Side-chain changes in a minibinder against ATP synthase subunit delta

Target, ATP synthase subunit delta: MSDSASISSGIADRYATAIFELAKEENNIGALEAGADLLDAALKESAEFRDLISSPVYSRDEQAGAIGAIAKKLELAPMLSNALALMASKRRLFVLPQLVASLRALIAEEKGEMTADVISAQPLSKANLDELTKVLSASADKTVKVNATVDNSLIGGLVVKMGSKMIDTSIRAKLNALQNTMKEVG

Starting binder, 69 residues: NDEEEEFEIYEEKRKYKKKIRELRHEKAVMRFYLKYMKGASEEELEKLDKFFDKEFKRIRKEYEKLMKQ

This is the structural model for those sequences.
């Protein structure tokens, strides 16, 4: 158990998640990806840049000024440049390599095609399968590939597994009915 | 301290957005099922939409309450 490596990764993951969610909200993951790629290149190609983020000889103001100038020169999107400024002010620039790795992983996951496993008691018609695919794709805001299977043991309804979430229409419909009955009585 | 408070704010926002996203997916699946597999009327679909609108509002209200501390 390496506490130092674990702590750096935990700090980086927190920043990466916040930055990634902001980029998603602004519909600007492309700019985030471009910025992450530029920072990755700087980390690999510039000993001076690596020294800037890790060396204790720089004051907080020196690090903040330098990273700000670099962010401006690289034309980084605001969600990334603001995060770098915040990290500098908190003396956390040393986690930048882990931040870039976390951002790239999140972006790669987001860009992948999503698979939805659909289970029904009876075969779905082609029209229903096409419509379900459109609905799921719109809901997920990305291309969804549907794997449809039949399970005759289902009492009825439709089960959709998308990512780690399972949506069972028979269970949810029953719970909704119970909730509506309680609201109507109360 | 400020860093801990900022992190807690981001974590609650993340949890809130996840709940909204999951509810959106659930609404989409349920609406598809009722409309295309059960032949629900537009009136029945409207009731479903109202149910989910209430759930979206409830989650938003809970989030706003937490963010007031």
């Amino acid at each position: 158990m390496s506490d130092s490596a674990s702590i750096s990764s935990g700090i980086a993951d927190r920043y990466a998640t916040a930055i990634f969610e902001l980029a998603k909200e602004e519909n600007n993951i492309g700019a985030l990806e471009a910025g992450a790629d530029l920072l990755d290149a700087a980390l690999k190609e510039s000993a001076e840049f690596r020294d800037l983020i890790s060396s204790p000889v720089y004051s907080r103001d020196e690090q903040a000024g330098a990273i700000g100038a670099i962010a401006k020169k690289l034309e980084l999107a605001p969600m990334l440049s603001n995060a770098l400024a915040l990290m500098a002010s908190k003396r956390r620039l040393f986690v930048l390599p882990q931040l870039v790795a976390s951002l790239r992983a999140l972006i790669a996951e987001e860009k992948g095609e999503m698979t939805a496993d659909v289970i029904s008691a009876q075969p779905l018609s082609k029209a229903n399968l096409d419509e379900l695919t459109k609905v799921l794709s719109a809901s997920a805001d990305k291309t969804v590939k549907v794997n449809a299977t039949v399970d005759n043991s289902l009492i009825g309804g439709l089960v959709v597994k998308m990512g780690s979430k399972m949506i069972d229409t028979s269970i949810r419909a029953k719970l909704n009915a119970l909730q509506n009955t309680m609201k109507e009585v109360g | 301290n400020d860093e801990e408070e900022e992190f807690e704010i981001y974590e609650e926002k993340r949890k809130y957005k996840k709940k909204i996203r999951e509810l959106r997916h659930e609404k989409a699946v349920m609406r598809f099922y009722l409309k295309y597999m059960k032949g629900a009327s537009e009136e029945e679909l409207e009731k479903l939409d109202k149910f989910f609108d209430k759930e979206f509002k409830r989650i938003r209200k809970e989030y706003e309450k937490l963010m007031k501390q």

The binder starts with its long first helix lying across two regions of the target. One is helical and polar, with Thr17, Glu21 and Glu25. The other is a largely hydrophobic surface formed by strand residues Val160, Met162 and Ile167, loop residue Leu158 and neighboring helices. The binder's second helix touches target Asn176. All structures and outcomes here come from prediction and scoring, not from experiment. Each mutant is compared with the reference, the best design up to that point.

E6F is predicted to stabilize the complex. Binder Glu6, near the start of the first helix, has no lasting contact, whereas the phenylalanine lies against target Tyr15, Ala18 and Leu86. The pose shifts, with binder Asp2 forming a salt bridge to target Lys90 and binder Glu3 a hydrogen bond to target Tyr15. The gain could come from the ring, the new pose or the removal of a charge beside a nonpolar patch. This mutant becomes the reference.

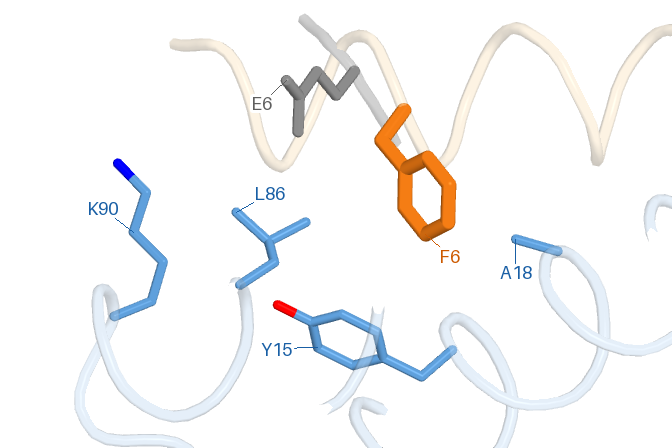
E6F beside target Tyr15, Ala18, Leu86 and Lys90, with the old side chain in gray, the new one in orange and target residues in blue. The close-ups each come from a single predicted structure, whose polar contacts are dashed; the text counts only contacts that most of the models share.

With E26P the modelled interface deteriorates. Binder Glu26 rests on target Ile167 and pairs with target Lys174; proline keeps only the first contact. It also lacks the backbone NH that a mid-helix residue needs, so both the lost salt bridge and helix strain may contribute. Glu26 stays.

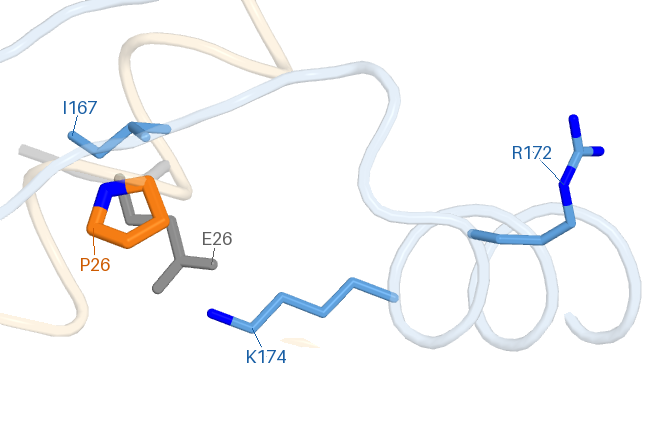
E26P with target Ile167, Arg172 and Lys174.

F7L, K17R and V29A together are superior by the score. Binder Leu7 lies against target Arg14 and Tyr15 as the phenylalanine did, and binder Arg17 preserves the salt bridge to target Glu21. Binder Ala29 still meets target Ile167 but falls short of Val160. Elsewhere, binder Glu11 settles against target Arg14, while contacts with target Arg92 and Ser139 lapse. These modest differences do not show which change helps, and all three enter the reference.

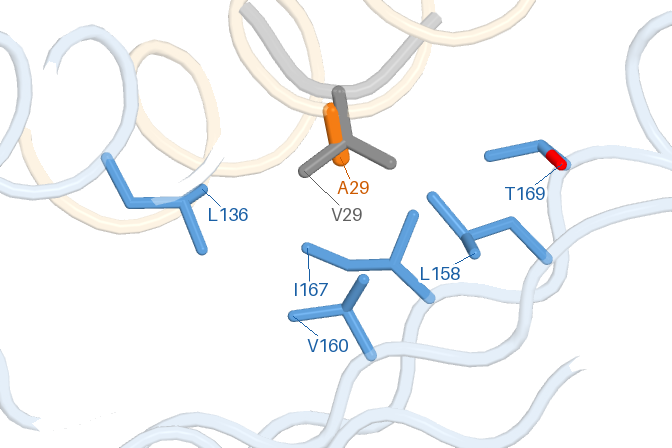
V29A with target Leu136, Leu158, Val160, Ile167 and Thr169.

L34N leaves the score essentially unchanged. Binder Leu34 touches target Met182, and the polar asparagine finds no regular partner. Binder Arg17 gains a hydrogen bond to the backbone of target Glu21. The methionine contact appears dispensable, but with no net gain the reference keeps leucine.

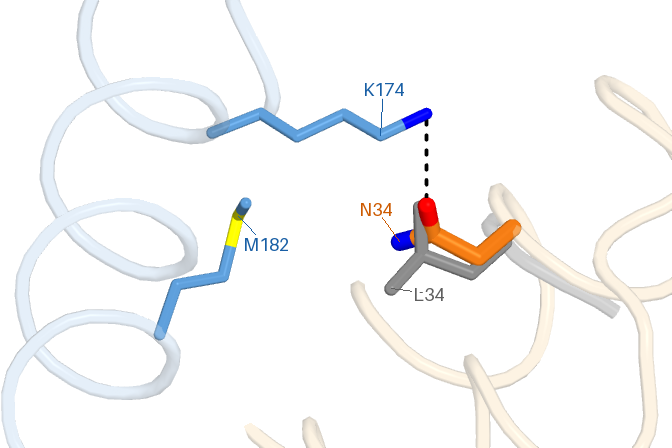
L34N with target Lys174 and Met182.

E4M, R17E and F32Y in combination are predicted to destabilize the complex severely. Binder Met4 gives up a salt bridge to target Arg14. Binder Glu17 pairs with target Lys24 but puts negative charge beside target Glu21, formerly its position's salt-bridge partner, and binder Arg14 now lies close to that lysine. Binder Tyr32 keeps the phenylalanine's contacts and adds a hydrogen bond to the backbone of target Asn128. Charge repulsion is a plausible cause, though a hydroxyl in a hydrophobic site may also cost something. None of the three is kept.

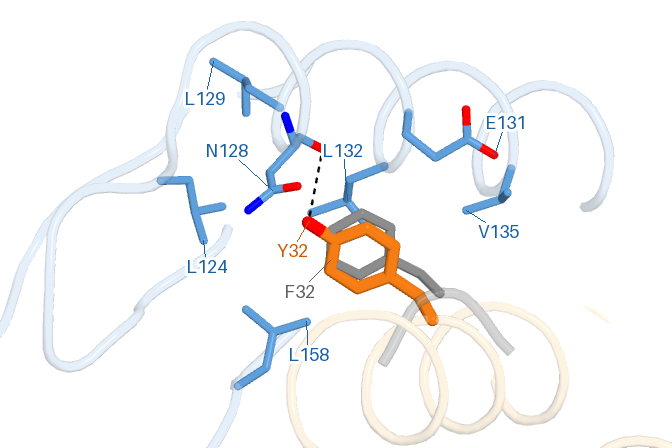
F32Y with target Leu124, Asn128, Leu129, Glu131, Leu132, Val135 and Leu158.

A29G makes the modelled interface deteriorate sharply. The methyl group of binder Ala29 sits on target Ile167, while glycine only grazes target Thr169, and binder Tyr33 loses its own contact with that threonine. Removing the methyl probably leaves a gap over the strand and loosens the helix, since glycine is a poor helix former. Alanine is retained.

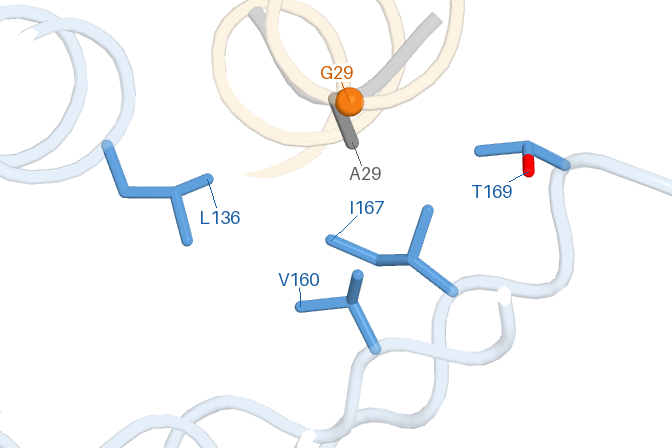
A29G with target Leu136, Val160, Ile167 and Thr169.

By the score, F32L is far inferior. Binder Phe32 spans target Asn128, Glu131, Leu132 and Val135 on a helix and Leu158 on a loop. Leucine no longer reaches Glu131 or Val135. Contacts rearrange along the binder, which gains a salt bridge from its Arg21 to target Glu113 but loses packing at positions 6, 25 and 26. Hydrophobicity alone seems insufficient at a site that a broad, flat ring fills. The reference is unchanged.

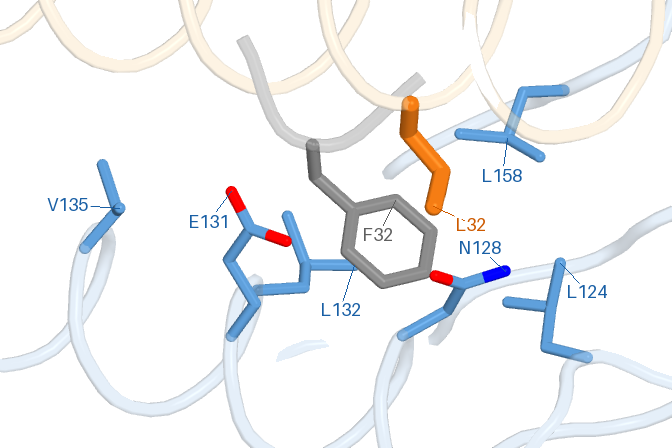
F32L with target Leu124, Asn128, Glu131, Leu132, Val135 and Leu158.

Combining L7Y, Y10S and R21W is predicted to weaken the complex greatly. Binder Tyr7 keeps the leucine's partners. Binder Tyr10 covers target Ala18, Glu21 and Leu22, of which serine reaches only Ala18. Binder Trp21 removes a positive charge near target Lys24 and lies on target Met114, Met162 and Ile167, yet the salt bridge from binder Glu11 to target Arg14 disappears. Losing the Tyr10 ring may outweigh the new packing, or the tryptophan may displace the helix. The set is discarded.

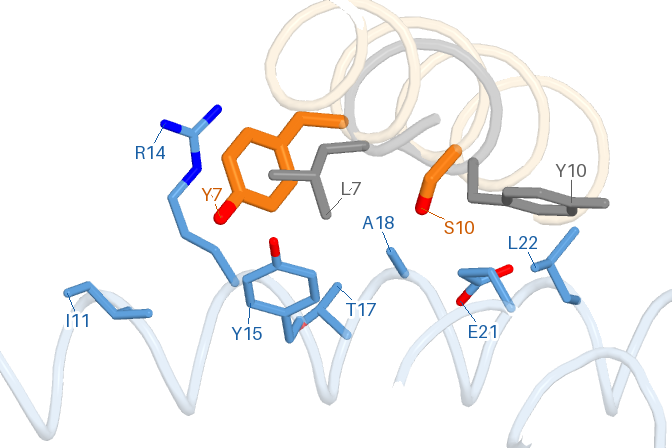
Y10S and L7Y with target Ile11, Arg14, Tyr15, Thr17, Ala18, Glu21 and Leu22.

F6V scores about level with the reference. Valine has no persistent contact where binder Phe6 meets target Tyr15, Ala18 and Leu86. The ring's packing therefore seems unnecessary, and the earlier gain from E6F may owe more to removing the glutamate. Phe6 remains in place.

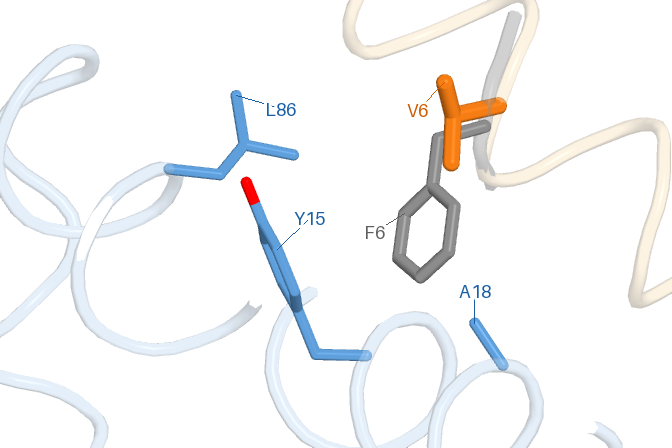
F6V with target Tyr15, Ala18 and Leu86.

When L7M, Y33L and E44F are made together, the modelled interface deteriorates drastically. The binder cannot be placed reliably, so the new contacts are unknown. In the reference, binder Leu7 touches target Arg14 and Tyr15, binder Tyr33 lies on target Gly157 and Thr169, and binder Glu44, in the second helix, just brushes target Met182. A flat ring suits the exposed backbone at a glycine, which makes Y33L a suspect, though it is not tested alone. All three are dropped.

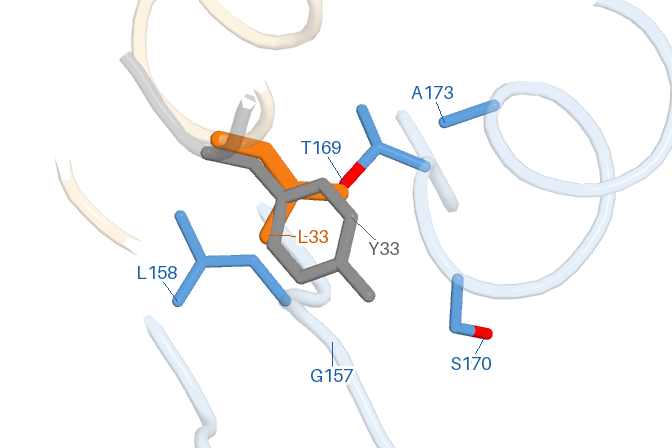
Y33L with target Gly157, Leu158, Thr169, Ser170 and Ala173.

The mutant carrying D2Y, R17K and F32L is markedly inferior by the score, and its position on the target is uncertain. Binder Tyr2 cannot replace the aspartate's salt bridge to target Lys90, whereas binder Lys17 retains the charge that pairs with target Glu21. F32L is very damaging by itself and could account for much of the loss. Nothing is carried forward.

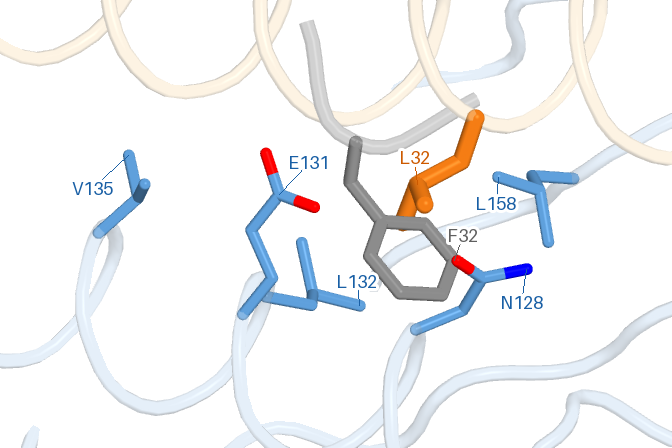
F32L with target Asn128, Glu131, Leu132, Val135 and Leu158.

R14H has no appreciable effect on predicted stability. Binder Arg14 lies along target Thr17 and Glu21 and forms a salt bridge with the glutamate. Histidine touches both and offers a hydrogen bond instead. A polar partner seems enough here, perhaps because binder Arg17 already balances the charge of target Glu21. The arginine is kept.

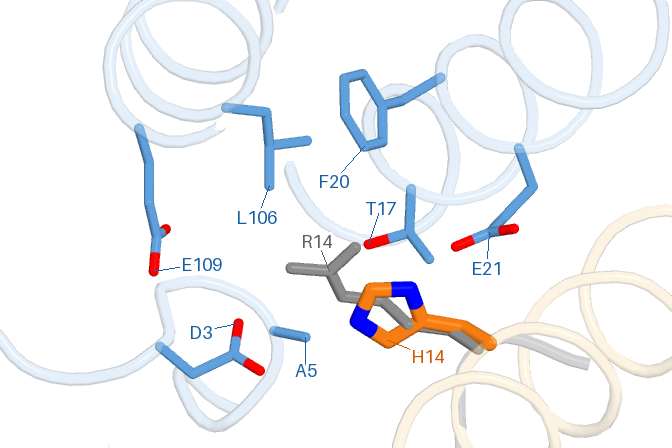
R14H with target Asp3, Ala5, Thr17, Phe20, Glu21, Leu106 and Glu109.

For F32Q, the prediction is a strongly destabilized complex. No dependable pose emerges. A flexible polar amide is presumably a poor substitute for the binder's ring against target Leu132, Val135 and Leu158. With the leucine result, this suggests that the site needs both nonpolar surface and aromatic breadth. Phe32 stays.

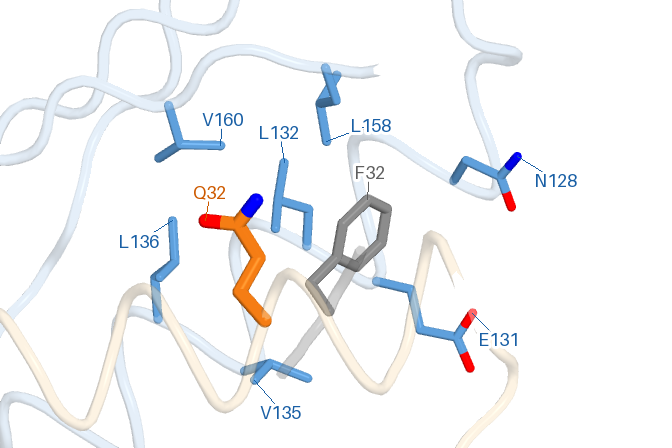
F32Q with target Asn128, Glu131, Leu132, Val135, Leu136, Leu158 and Val160.

E11L, E26R and E44I jointly score far below the reference, with no trustworthy model of the complex. Binder Leu11 cannot form the glutamate's salt bridge to target Arg14. Binder Arg26 reverses the charge at a position over target Ile167, near basic Arg172 and Lys174. Binder Glu44 has only a glancing contact to lose. Poorer charge matching is a reasonable explanation, but the effects cannot be separated, and the mutant is set aside.

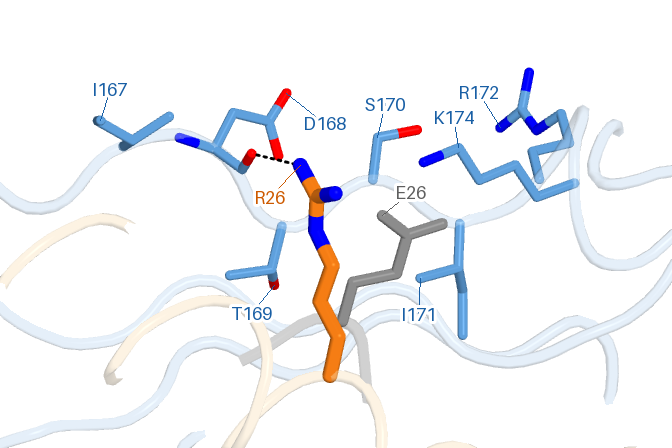
E26R with target Ile167, Asp168, Thr169, Ser170, Ile171, Arg172 and Lys174.

A29R is inferior by the score. The binder's arginine touches target Val160 in place of Ile167. Binder Met30 and Tyr33 both leave target Thr169, and binder Tyr36 loses its hydrogen bond to target Glu131, although new contacts appear at binder positions 21, 23 and 24. A long, charged side chain probably fits badly where the helix runs close to hydrophobic strands. The reference keeps Ala29.

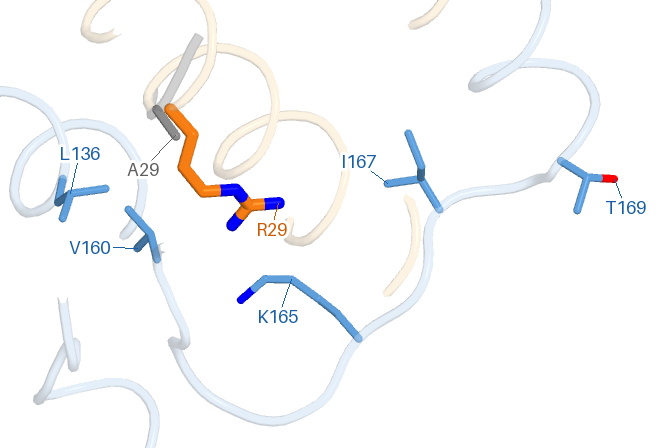
A29R with target Leu136, Val160, Lys165, Ile167 and Thr169.

With H25W the modelled interface improves. Binder His25 touches target Ala140 and Met162; tryptophan keeps both and extends to Met114, Ser139 and Lys165. The larger indole likely covers more of the nonpolar surface between the target's helix and strands, where flexible methionines can adapt to it. Binder Arg17 also gains the backbone hydrogen bond seen with L34N. This mutant is the new reference.

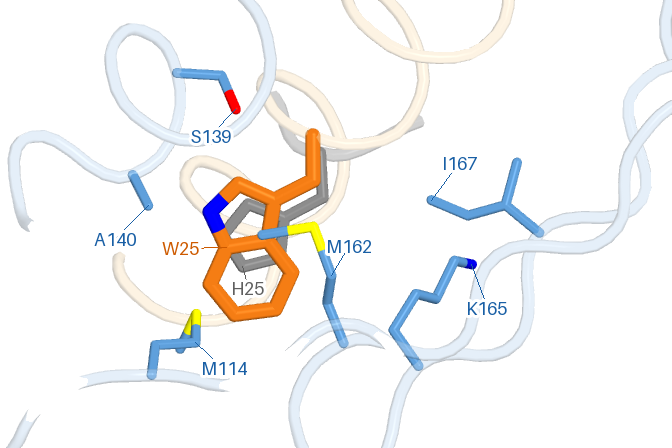
H25W with target Met114, Ser139, Ala140, Met162, Lys165 and Ile167.

E4Q leaves the modelled interface about as good as before. The salt bridge from binder Glu4 to target Arg14 dwindles to a faint contact, while binder Glu3 meets target Leu86 and binder Tyr10 hydrogen-bonds to target Glu25. The bridge seems expendable, possibly because binder Glu11 pairs with the same arginine. The change is not adopted.

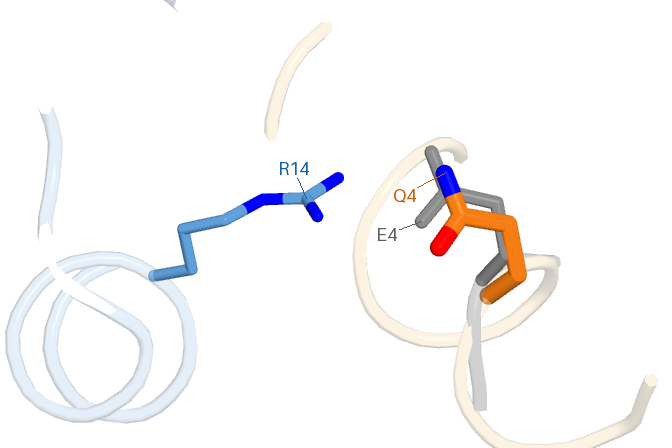
E4Q with target Arg14.

Together, A29S, Y33R and F51L are predicted to destabilize the complex heavily. Binder Ser29 keeps target Val160 but loses Ile167. Binder Arg33 leaves target Gly157 and Thr169 for Leu158 and a hydrogen bond to the backbone of Gly156. In the binder's second helix, Leu51 trades the phenylalanine's partners, target Arg172, Asn176 and Thr181, for Lys174, Leu175 and Leu178. The pose shifts, bringing binder Arg17 near the like charge of target Lys24. Losing two rings while making position 29 polar probably unseats the binder, though no single change can be blamed. The reference stands.

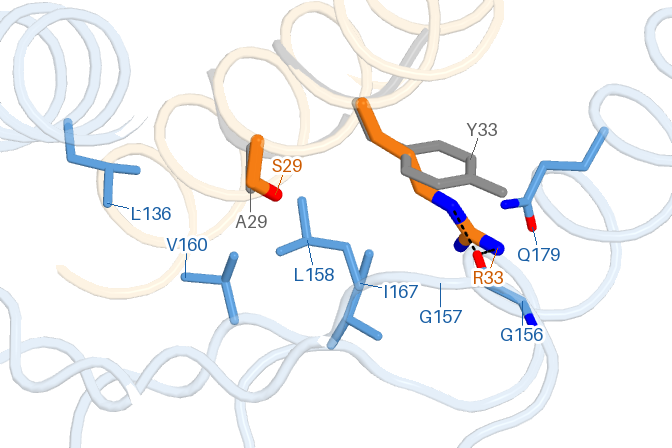
Y33R and A29S with target Leu136, Gly156, Gly157, Leu158, Val160, Ile167 and Gln179.

The best design carries E6F, F7L, K17R, H25W and V29A. It is far superior to the start by the score, and its interface is predicted with confidence.

Final binder: NDEEEFLEIYEEKRKYRKKIRELRWEKAAMRFYLKYMKGASEEELEKLDKFFDKEFKRIRKEYEKLMKQ

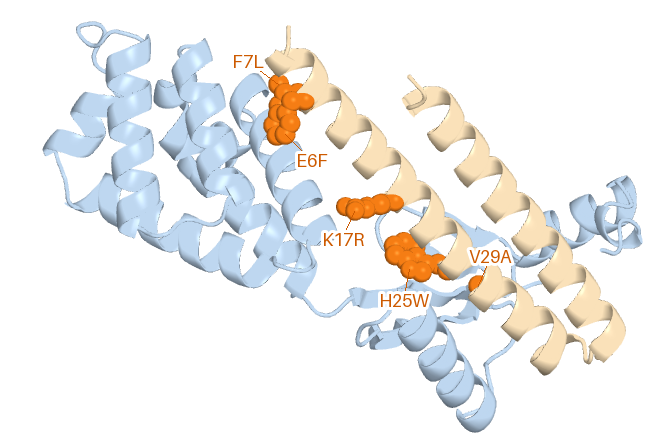
The final complex, with the target in pale blue, the binder in pale orange and side chains that differ from the start as orange spheres.

For this target, the predictions favor a helix anchored on the hydrophobic surface by phenylalanine at binder position 32, against target Leu132, Val135 and Leu158, and tryptophan at 25, against target Met114, Ala140 and Met162. Between them, position 29 suits a small nonpolar side chain such as alanine over target Val160 and Ile167. Binder Tyr10, Tyr33 and Phe51 look worth preserving, although they are changed only in combinations.

Around these anchors, the favored design matches the target's charges, with binder Arg17 facing target Glu21, binder Glu11 facing target Arg14 and binder Glu26 near target Arg172 and Lys174. Binder position 6 does better with phenylalanine or valine than with glutamate, while positions 4, 14 and 34 tolerate the neutral polar residues tried. The predictions argue against leucine or glutamine at 32, glycine or arginine at 29, proline at 26 and, less certainly, charge reversals at 17 and 26.